Client: What are we starting from, and how does it sit?

Consultant: A nanobody facing a sulfurtransferase from Hahellaceae. All structures and effects on binding here come from computation, not measurement.

Client: These are the sequences, each numbered sequentially rather than by an antibody scheme.

Target: MARTEFPTDKEGFLRDTRDWSESVAHELARAGSIELDPPRLKLLVAARDYYDQYGQAPLARSFVRHCQQQDPAVSSMTLMQYFPPSSQAGSSIKQICRIAGLPKPPGCL

Starting nanobody: QVQLQESGGGLVQAGGSLRLSCAASGSSISGNFMGWYRQAPGKQREFVAISQNRATLYAGSVKGRFTISRDNAKNTVYLQMNSLEPEDTAVYYCNVLHNSRDYWGQGTQVTVSA

Predicted starting complex, target first:
Amino acid sequence: MARTEFPTDKEGFLRDTRDWSESVAHELARAGSIELDPPRLKLLVAARDYYDQYGQAPLARSFVRHCQQQDPAVSSMTLMQYFPPSSQAGSSIKQICRIAGLPKPPGCL
Amino acid sequence: QVQLQESGGGLVQAGGSLRLSCAASGSSISGNFMGWYRQAPGKQREFVAISQNRATLYAGSVKGRFTISRDNAKNTVYLQMNSLEPEDTAVYYCNVLHNSRDYWGQGTQVTVSA
């Protein structure tokens, strides 16, 4: 598979969110040393659901509230558990948006 | 409590199609994560498809052939399976995440003959 199938910016965000697919998500995750399993896939789907509803990538607080509508157990710790923050990977929400093929969250870039 | 009942499985020749249904009762599943998983003999249960509202994700092995959909008025989720291959033979399970709990159906057998 060619590395240029889906152009990204320097931080690994898709330049065109319409290029996103399940195989692209797995490749974006692998670039951050993350293997996508069902719990992580659900968080990615929730992020894309948020984007479909509100027209912008979520920030962490808004994303947690969005997830809690259907899963009250979700917290910021849930996000950190599945997408651990680091200087290289960035915040949990930044990683989620990147791997879900969404634009960078405003103000947290 | 949510109860799930799968239906629509059966025997089909390779290249054929089946539509699985999963009827939910006990609570509305509108907005919930819904998914399909499958387990072939001697293998672990594997992810097939999940959705929340219009957002969907598919396993790579079924992408382009399977489509998850839902009818909130019937409280039902579907899996349209096209271009079936013998490797798709498995018990298919419906799953919903509701109030932080995973609920599972009892499964429906899909058998794809060469």
């Amino acid at each position: 598979m060619a590395r240029t199938e889906f152009p990204t910016d320097k931080e690994g965000f898709l330049r065109d969110t319409r290029d996103w697919s399940e195989s692209v998500a797995h490749e974006l995750a692998r670039a951050g040393s993350i293997e996508l399993d069902p719990p992580r896939l659900k968080l990615l789907v929730a992020a894309r659901d948020y984007y479909d509803q509100y027209g912008q990538a979520p920030l962490a607080r808004s994303f947690v509230r969005h997830c809690q509508q259907q899963d009250p157990a979700v917290s910021s710790m849930t996000l950190m558990q599945y997408f651990p923050p680091s200087s290289q990977a960035g915040s949990s929400i930044k990683q989620i948006c990147r791997i879900a093929g969404l634009p960078k969250p405003p103000g947290c870039l | 409590q949510v109860q799930l009942q799968e239906s629509g499985g059966g025997l089909v020749q390779a290249g054929g199609s089946l539509r699985l249904s999963c009827a939910a009762s006990g609570s509305s599943i509108s907005g919930n994560f819904m998914g399909w998983y499958r387990q072939a003999p001697g293998k672990q249960r594997e992810f097939v498809a999940i959705s929340q509202n219009r957002a969907t994700l598919y396993a790579g092995s079924v992408k382009g052939r399977f489509t998850i959909s839902r009818d909130n008025a019937k409280n039902t989720v579907y899996l349209q399976m096209n271009s079936l291959e013998p490797e798709d033979t498995a018990v298919y399970y419906c799953n919903v995440l509701h109030n932080s709990r995973d609920y599972w159906g009892q499964g429906t057998q899909v058998t794809v003959s060469a």

Consultant: The binder's F33, F47, I50 and L57 cover a helical patch around the target's L41, K42 and V45. Its Q52, N53 and A55 meet target D49, while its CDR3 reaches target D71 and A73 in a loop, and also K42.

Client: The first round edits the binder's CDR3, S100->T. What happens?

Consultant: It scores below the starting design, which remains the incumbent. Serine hydrogen-bonds to the target's D71 and A73 backbone. Threonine keeps a hydroxyl but yields no reliable pose, so its extra methyl may crowd that loop.

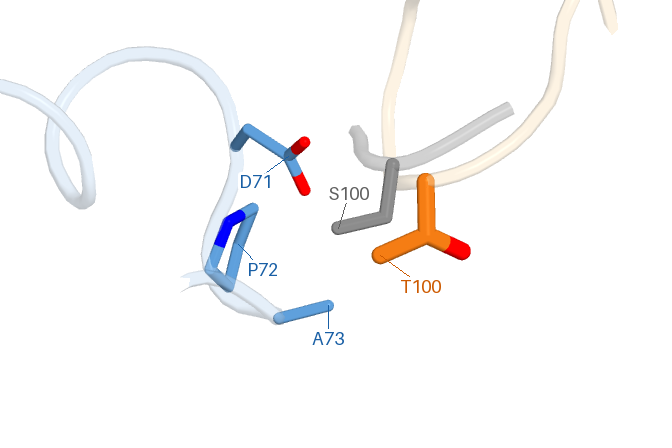
S100->T beside target D71, P72 and A73, with the old side chain gray, the new orange and target residues blue. These views use one predicted model apiece and draw its polar contacts as dashes; some don't hold up in repeat predictions, and the text doesn't count them.

Client: And S30->H, in CDR1?

Consultant: The score is essentially level, so serine stays. Either residue only grazes target Q70, leaving little to gain or lose.

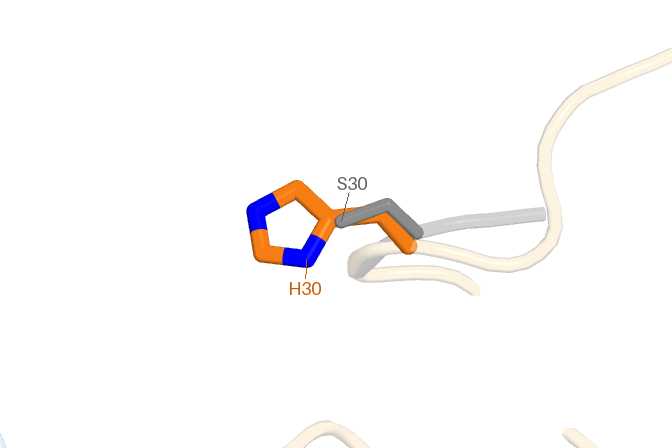
S30->H, with no target residue near enough to draw.

Client: What about Q52->K, in CDR2?

Consultant: That is superior by the score and becomes the incumbent. Glutamine merely rests against target D49. Lysine forms a salt bridge with it, touches A46 and hydrogen-bonds to Q70. Binder I50 loses some packing, but pairing opposite charges probably outweighs that.

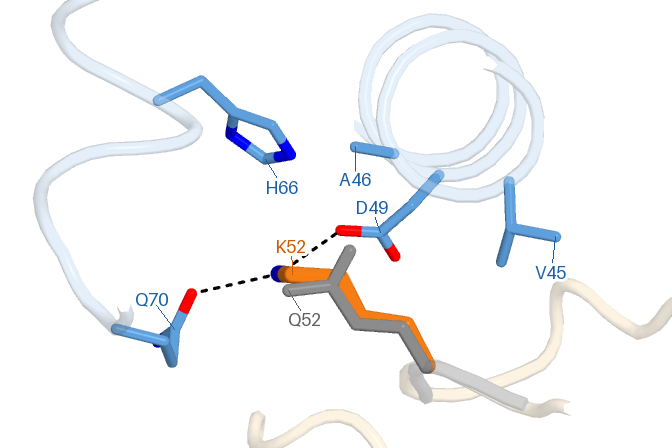
Q52->K among target V45, A46, D49, H66 and Q70.

Client: Next door, N53->L?

Consultant: It scores far below the incumbent. Asparagine hydrogen-bonds to target D49, whereas the leucine variant has no dependable placement. Leucine is similar in size but offers a carboxylate no hydrogen bond, a likely cause.

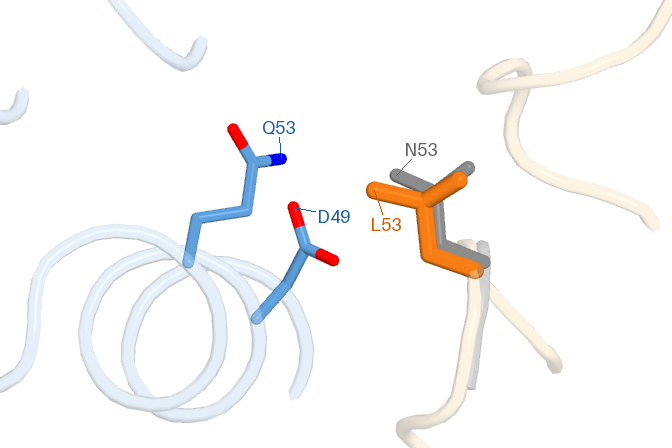
N53->L near target D49 and Q53.

Client: How does Y58->F/S100->L do, spanning CDR2 and CDR3?

Consultant: The pair is greatly inferior by the score. F58 packs against target E22, which tyrosine only brushed. L100 lies against target D71 and A73 but loses serine's hydrogen bonds, and the backbone bonds from binder 99 and 100 to Q70 go too. I suspect those losses, though neither edit is isolated.

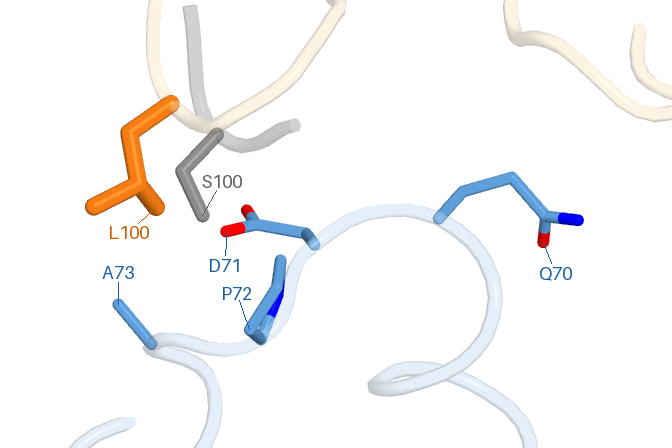
S100->L by target Q70, D71, P72 and A73.

Client: Suppose we make K52->R.

Consultant: This scores far below the incumbent, so lysine stays. Arginine retains the salt bridge to target D49, trading A46 packing and the Q70 hydrogen bond for bonds to Q69 and the H66 backbone. Those contacts look reasonable and don't explain the drop.

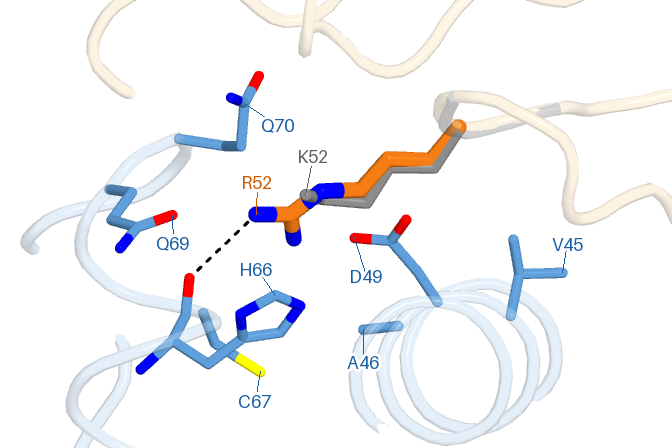
K52->R amid target V45, A46, D49, H66, C67, Q69 and Q70.

Client: And G31->A/D102->Y, in CDR1 and CDR3?

Consultant: Together they score far lower, and are dropped. In the incumbent, G31's backbone bonds to target Q70 and D102 forms a salt bridge with target K42. The variant has no trustworthy pose. Restricting the glycine's backbone or removing the charge could each be responsible.

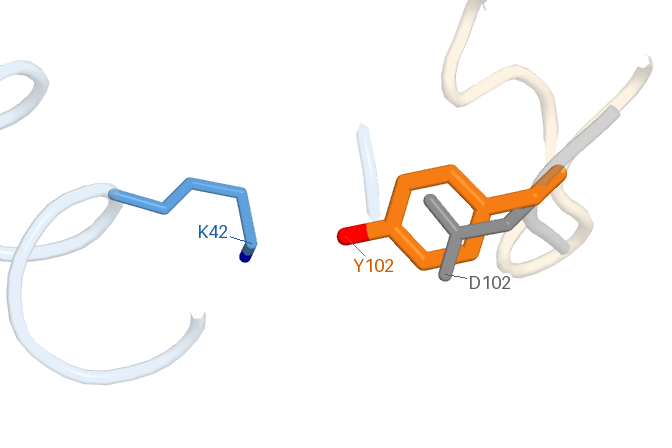
D102->Y beside target K42.

Client: What does S100->H give?

Consultant: A design far inferior to the incumbent by the score. Histidine still hydrogen-bonds to target D71 and touches P72, but serine's bond to A73 disappears, as do the bonds from binder 52, 99 and 100 to Q70. The ring seems to displace a whole network.

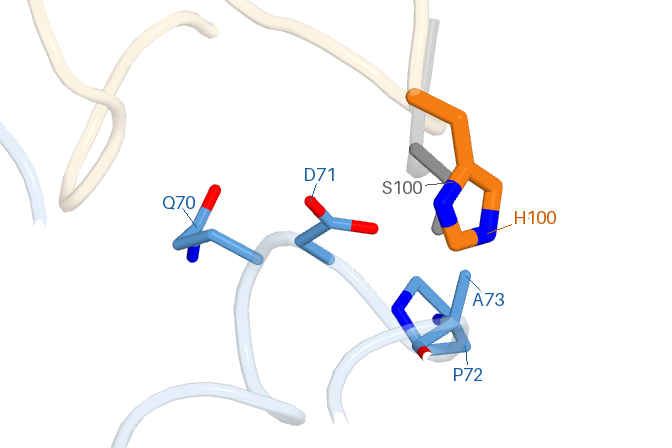
S100->H against target Q70, D71, P72 and A73.

Client: Then F33->Y/S100->Y, again in CDR1 and CDR3?

Consultant: It also lands far below the incumbent. Y33 covers target K42, V45 and A46 just as phenylalanine does, while Y100 makes no lasting contact in place of serine's bonds. That points toward position 100 without clearing Y33.

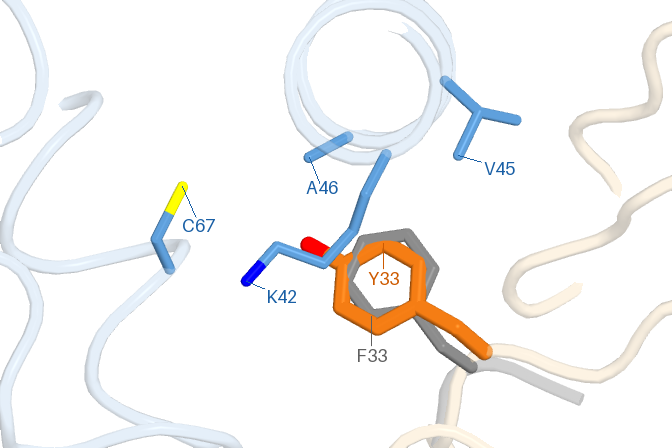
F33->Y over target K42, V45, A46 and C67.

Client: How about F33->M/K52->R?

Consultant: This pair scores above the incumbent and replaces it. M33 keeps the packing on target K42, V45 and A46 and adds a backbone bond to Q70. R52 again engages D49, H66 and Q69. Since arginine fares badly alongside F33, flexible methionine may accommodate it better than a rigid ring. Methionine is never tried as a lone edit, so the pair shares the credit.

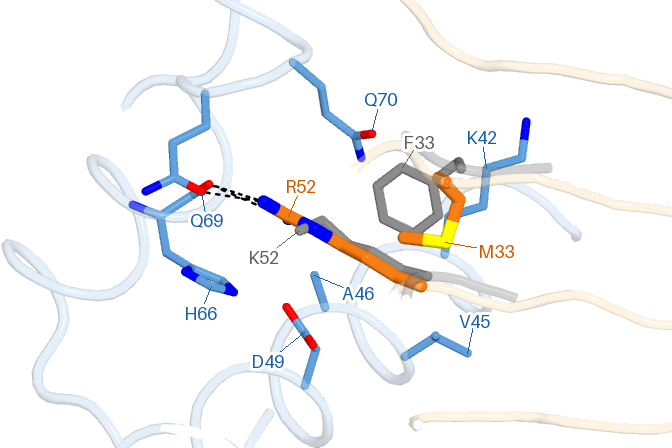
F33->M/K52->R with target K42, V45, A46, D49, H66, Q69 and Q70.

Client: And L97->I, in CDR3?

Consultant: By the score it is much inferior, so leucine stays. Leucine packs against target Q70; isoleucine meets K42 and D71 instead, and binder S100 loses its backbone bond to Q70. Branching nearer the backbone may shift CDR3.

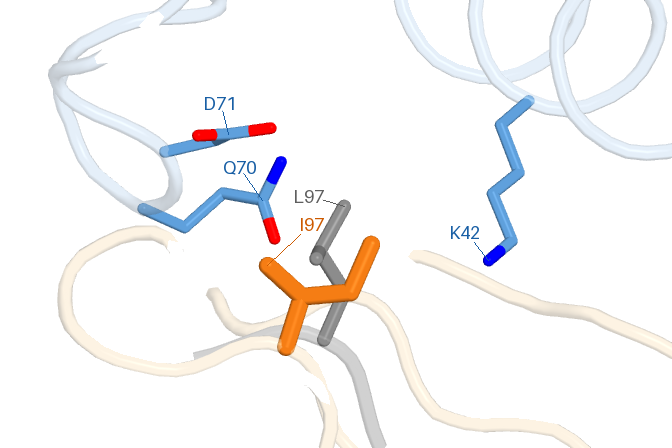
L97->I near target K42, Q70 and D71.

Client: What comes of R52->K/S100->R?

Consultant: It scores below the incumbent. Lysine keeps the bridge to target D49 and bonds to Q70, but gives up H66 and Q69. R100 only rests on target P72, forming no salt bridge with nearby D71 and losing serine's bonds. Either edit could contribute.

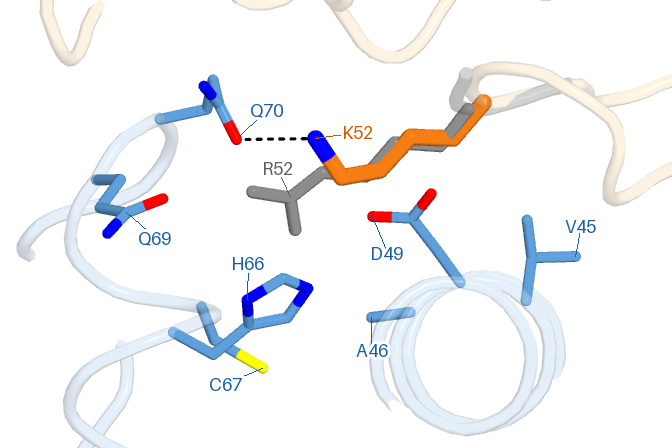
R52->K among target V45, A46, D49, H66, C67, Q69 and Q70.

Client: What if we try M33->I?

Consultant: The two score about alike, and methionine is retained. Isoleucine keeps target K42, V45 and the backbone bond to Q70, swapping packing on A46 for Q70. Apparently either aliphatic side chain serves.

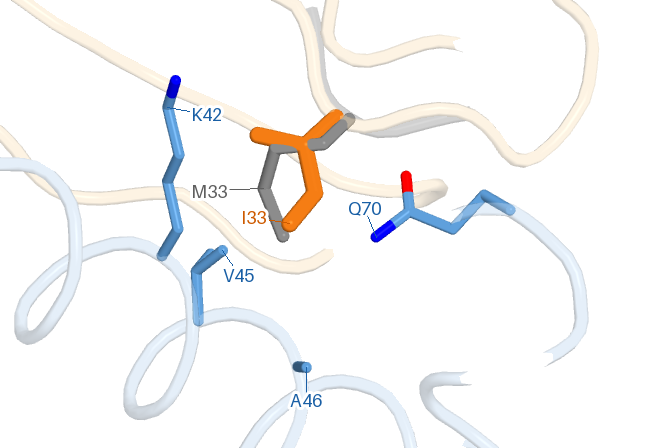
M33->I beside target K42, V45, A46 and Q70.

Client: And T56->M, in CDR2?

Consultant: The score hardly moves, so threonine stays. Both residues just skim target W20, and the longer chain finds no new partner.

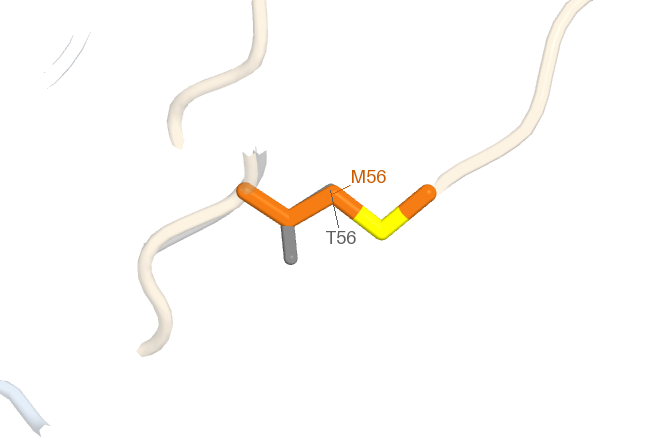
T56->M, with no target residue within drawing range.

Client: How does L57->W/D102->W fare, in CDR2 and CDR3?

Consultant: It scores far below the incumbent. L57 packs against target W20, E22, L41 and V45, and D102 pairs with K42, but the variant has no credible pose. Excess bulk, the lost charge or both may be to blame.

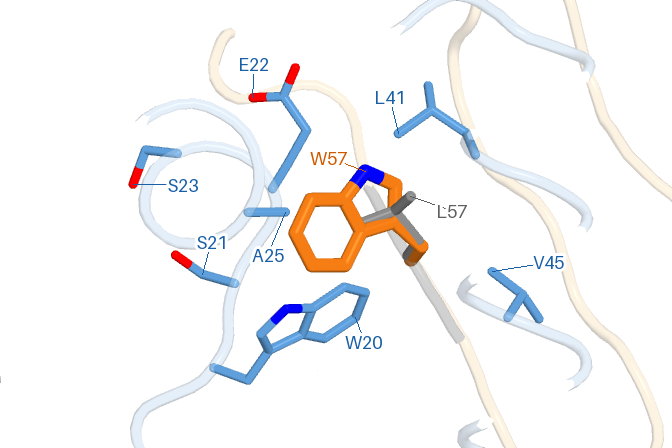
L57->W laid onto the earlier design's pose, with target W20, S21, E22, S23, A25, L41 and V45.

Client: And L57->F by itself?

Consultant: That is far superior by the score and becomes the incumbent. Phenylalanine keeps target W20, E22 and L41, lets go of V45, and reaches A25 and H26. Its flat ring probably fills this largely nonpolar patch more completely. Binder G31 and N32 also gain contacts with Q70.

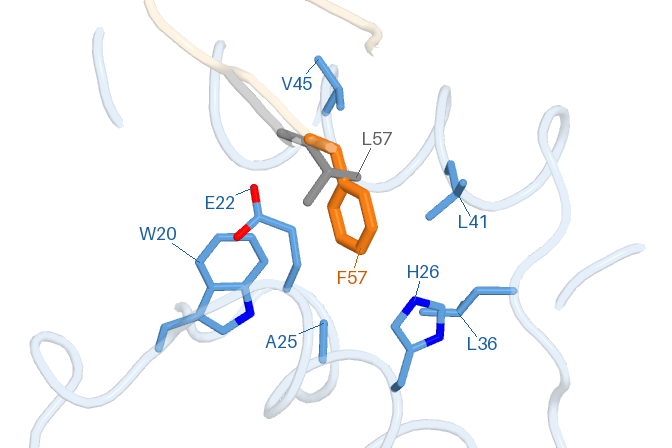
L57->F among target W20, E22, A25, H26, L36, L41 and V45.

Client: What about A55->L, also in CDR2?

Consultant: It scores far below the incumbent, so alanine stays. Its methyl tucks against target R48 and D49, while leucine leaves the pose uncertain. There may be no room for a larger greasy group beside those charges.

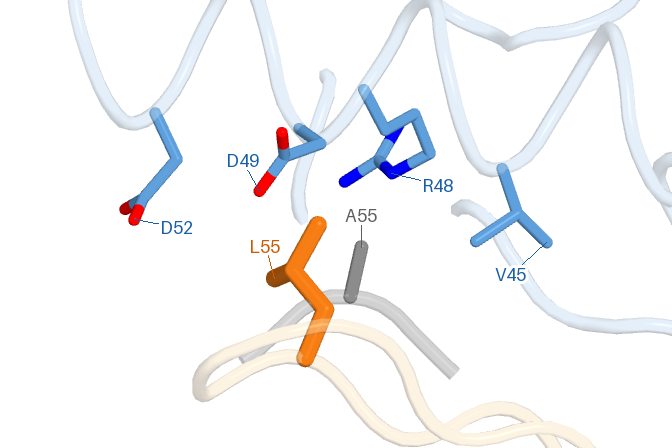
A55->L near target V45, R48, D49 and D52.

Client: Which design is best overall?

Consultant: The one carrying F33->M/Q52->R/L57->F. It scores far above the start, with a confidently predicted interface.

Its sequence: QVQLQESGGGLVQAGGSLRLSCAASGSSISGNMMGWYRQAPGKQREFVAISRNRATFYAGSVKGRFTISRDNAKNTVYLQMNSLEPEDTAVYYCNVLHNSRDYWGQGTQVTVSA

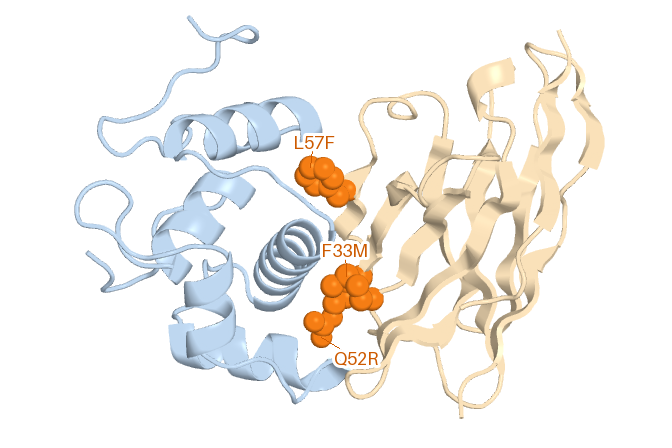
The final complex, target pale blue and binder pale orange, with side chains changed from the start as orange spheres.

Client: So what does this target want from a binder?

Consultant: The predictions favor phenylalanine at binder 57, against the target's W20, A25, H26 and L41, and methionine or isoleucine at 33, over K42 and V45. Target D49 suits a positive charge at binder 52, lysine alongside F33 or arginine alongside M33, plus a hydrogen bond from N53. Serine at 100 and leucine at 97 appear to preserve the contacts around target Q70 and D71. Binder D102 is worth keeping opposite K42, though it is only ever changed in pairs.

They argue against anything larger than serine at binder 100, leucine at 53 or 55, isoleucine at 97, and arginine at 52 while F33 remains. The edits at peripheral positions 30 and 56 make little predicted difference.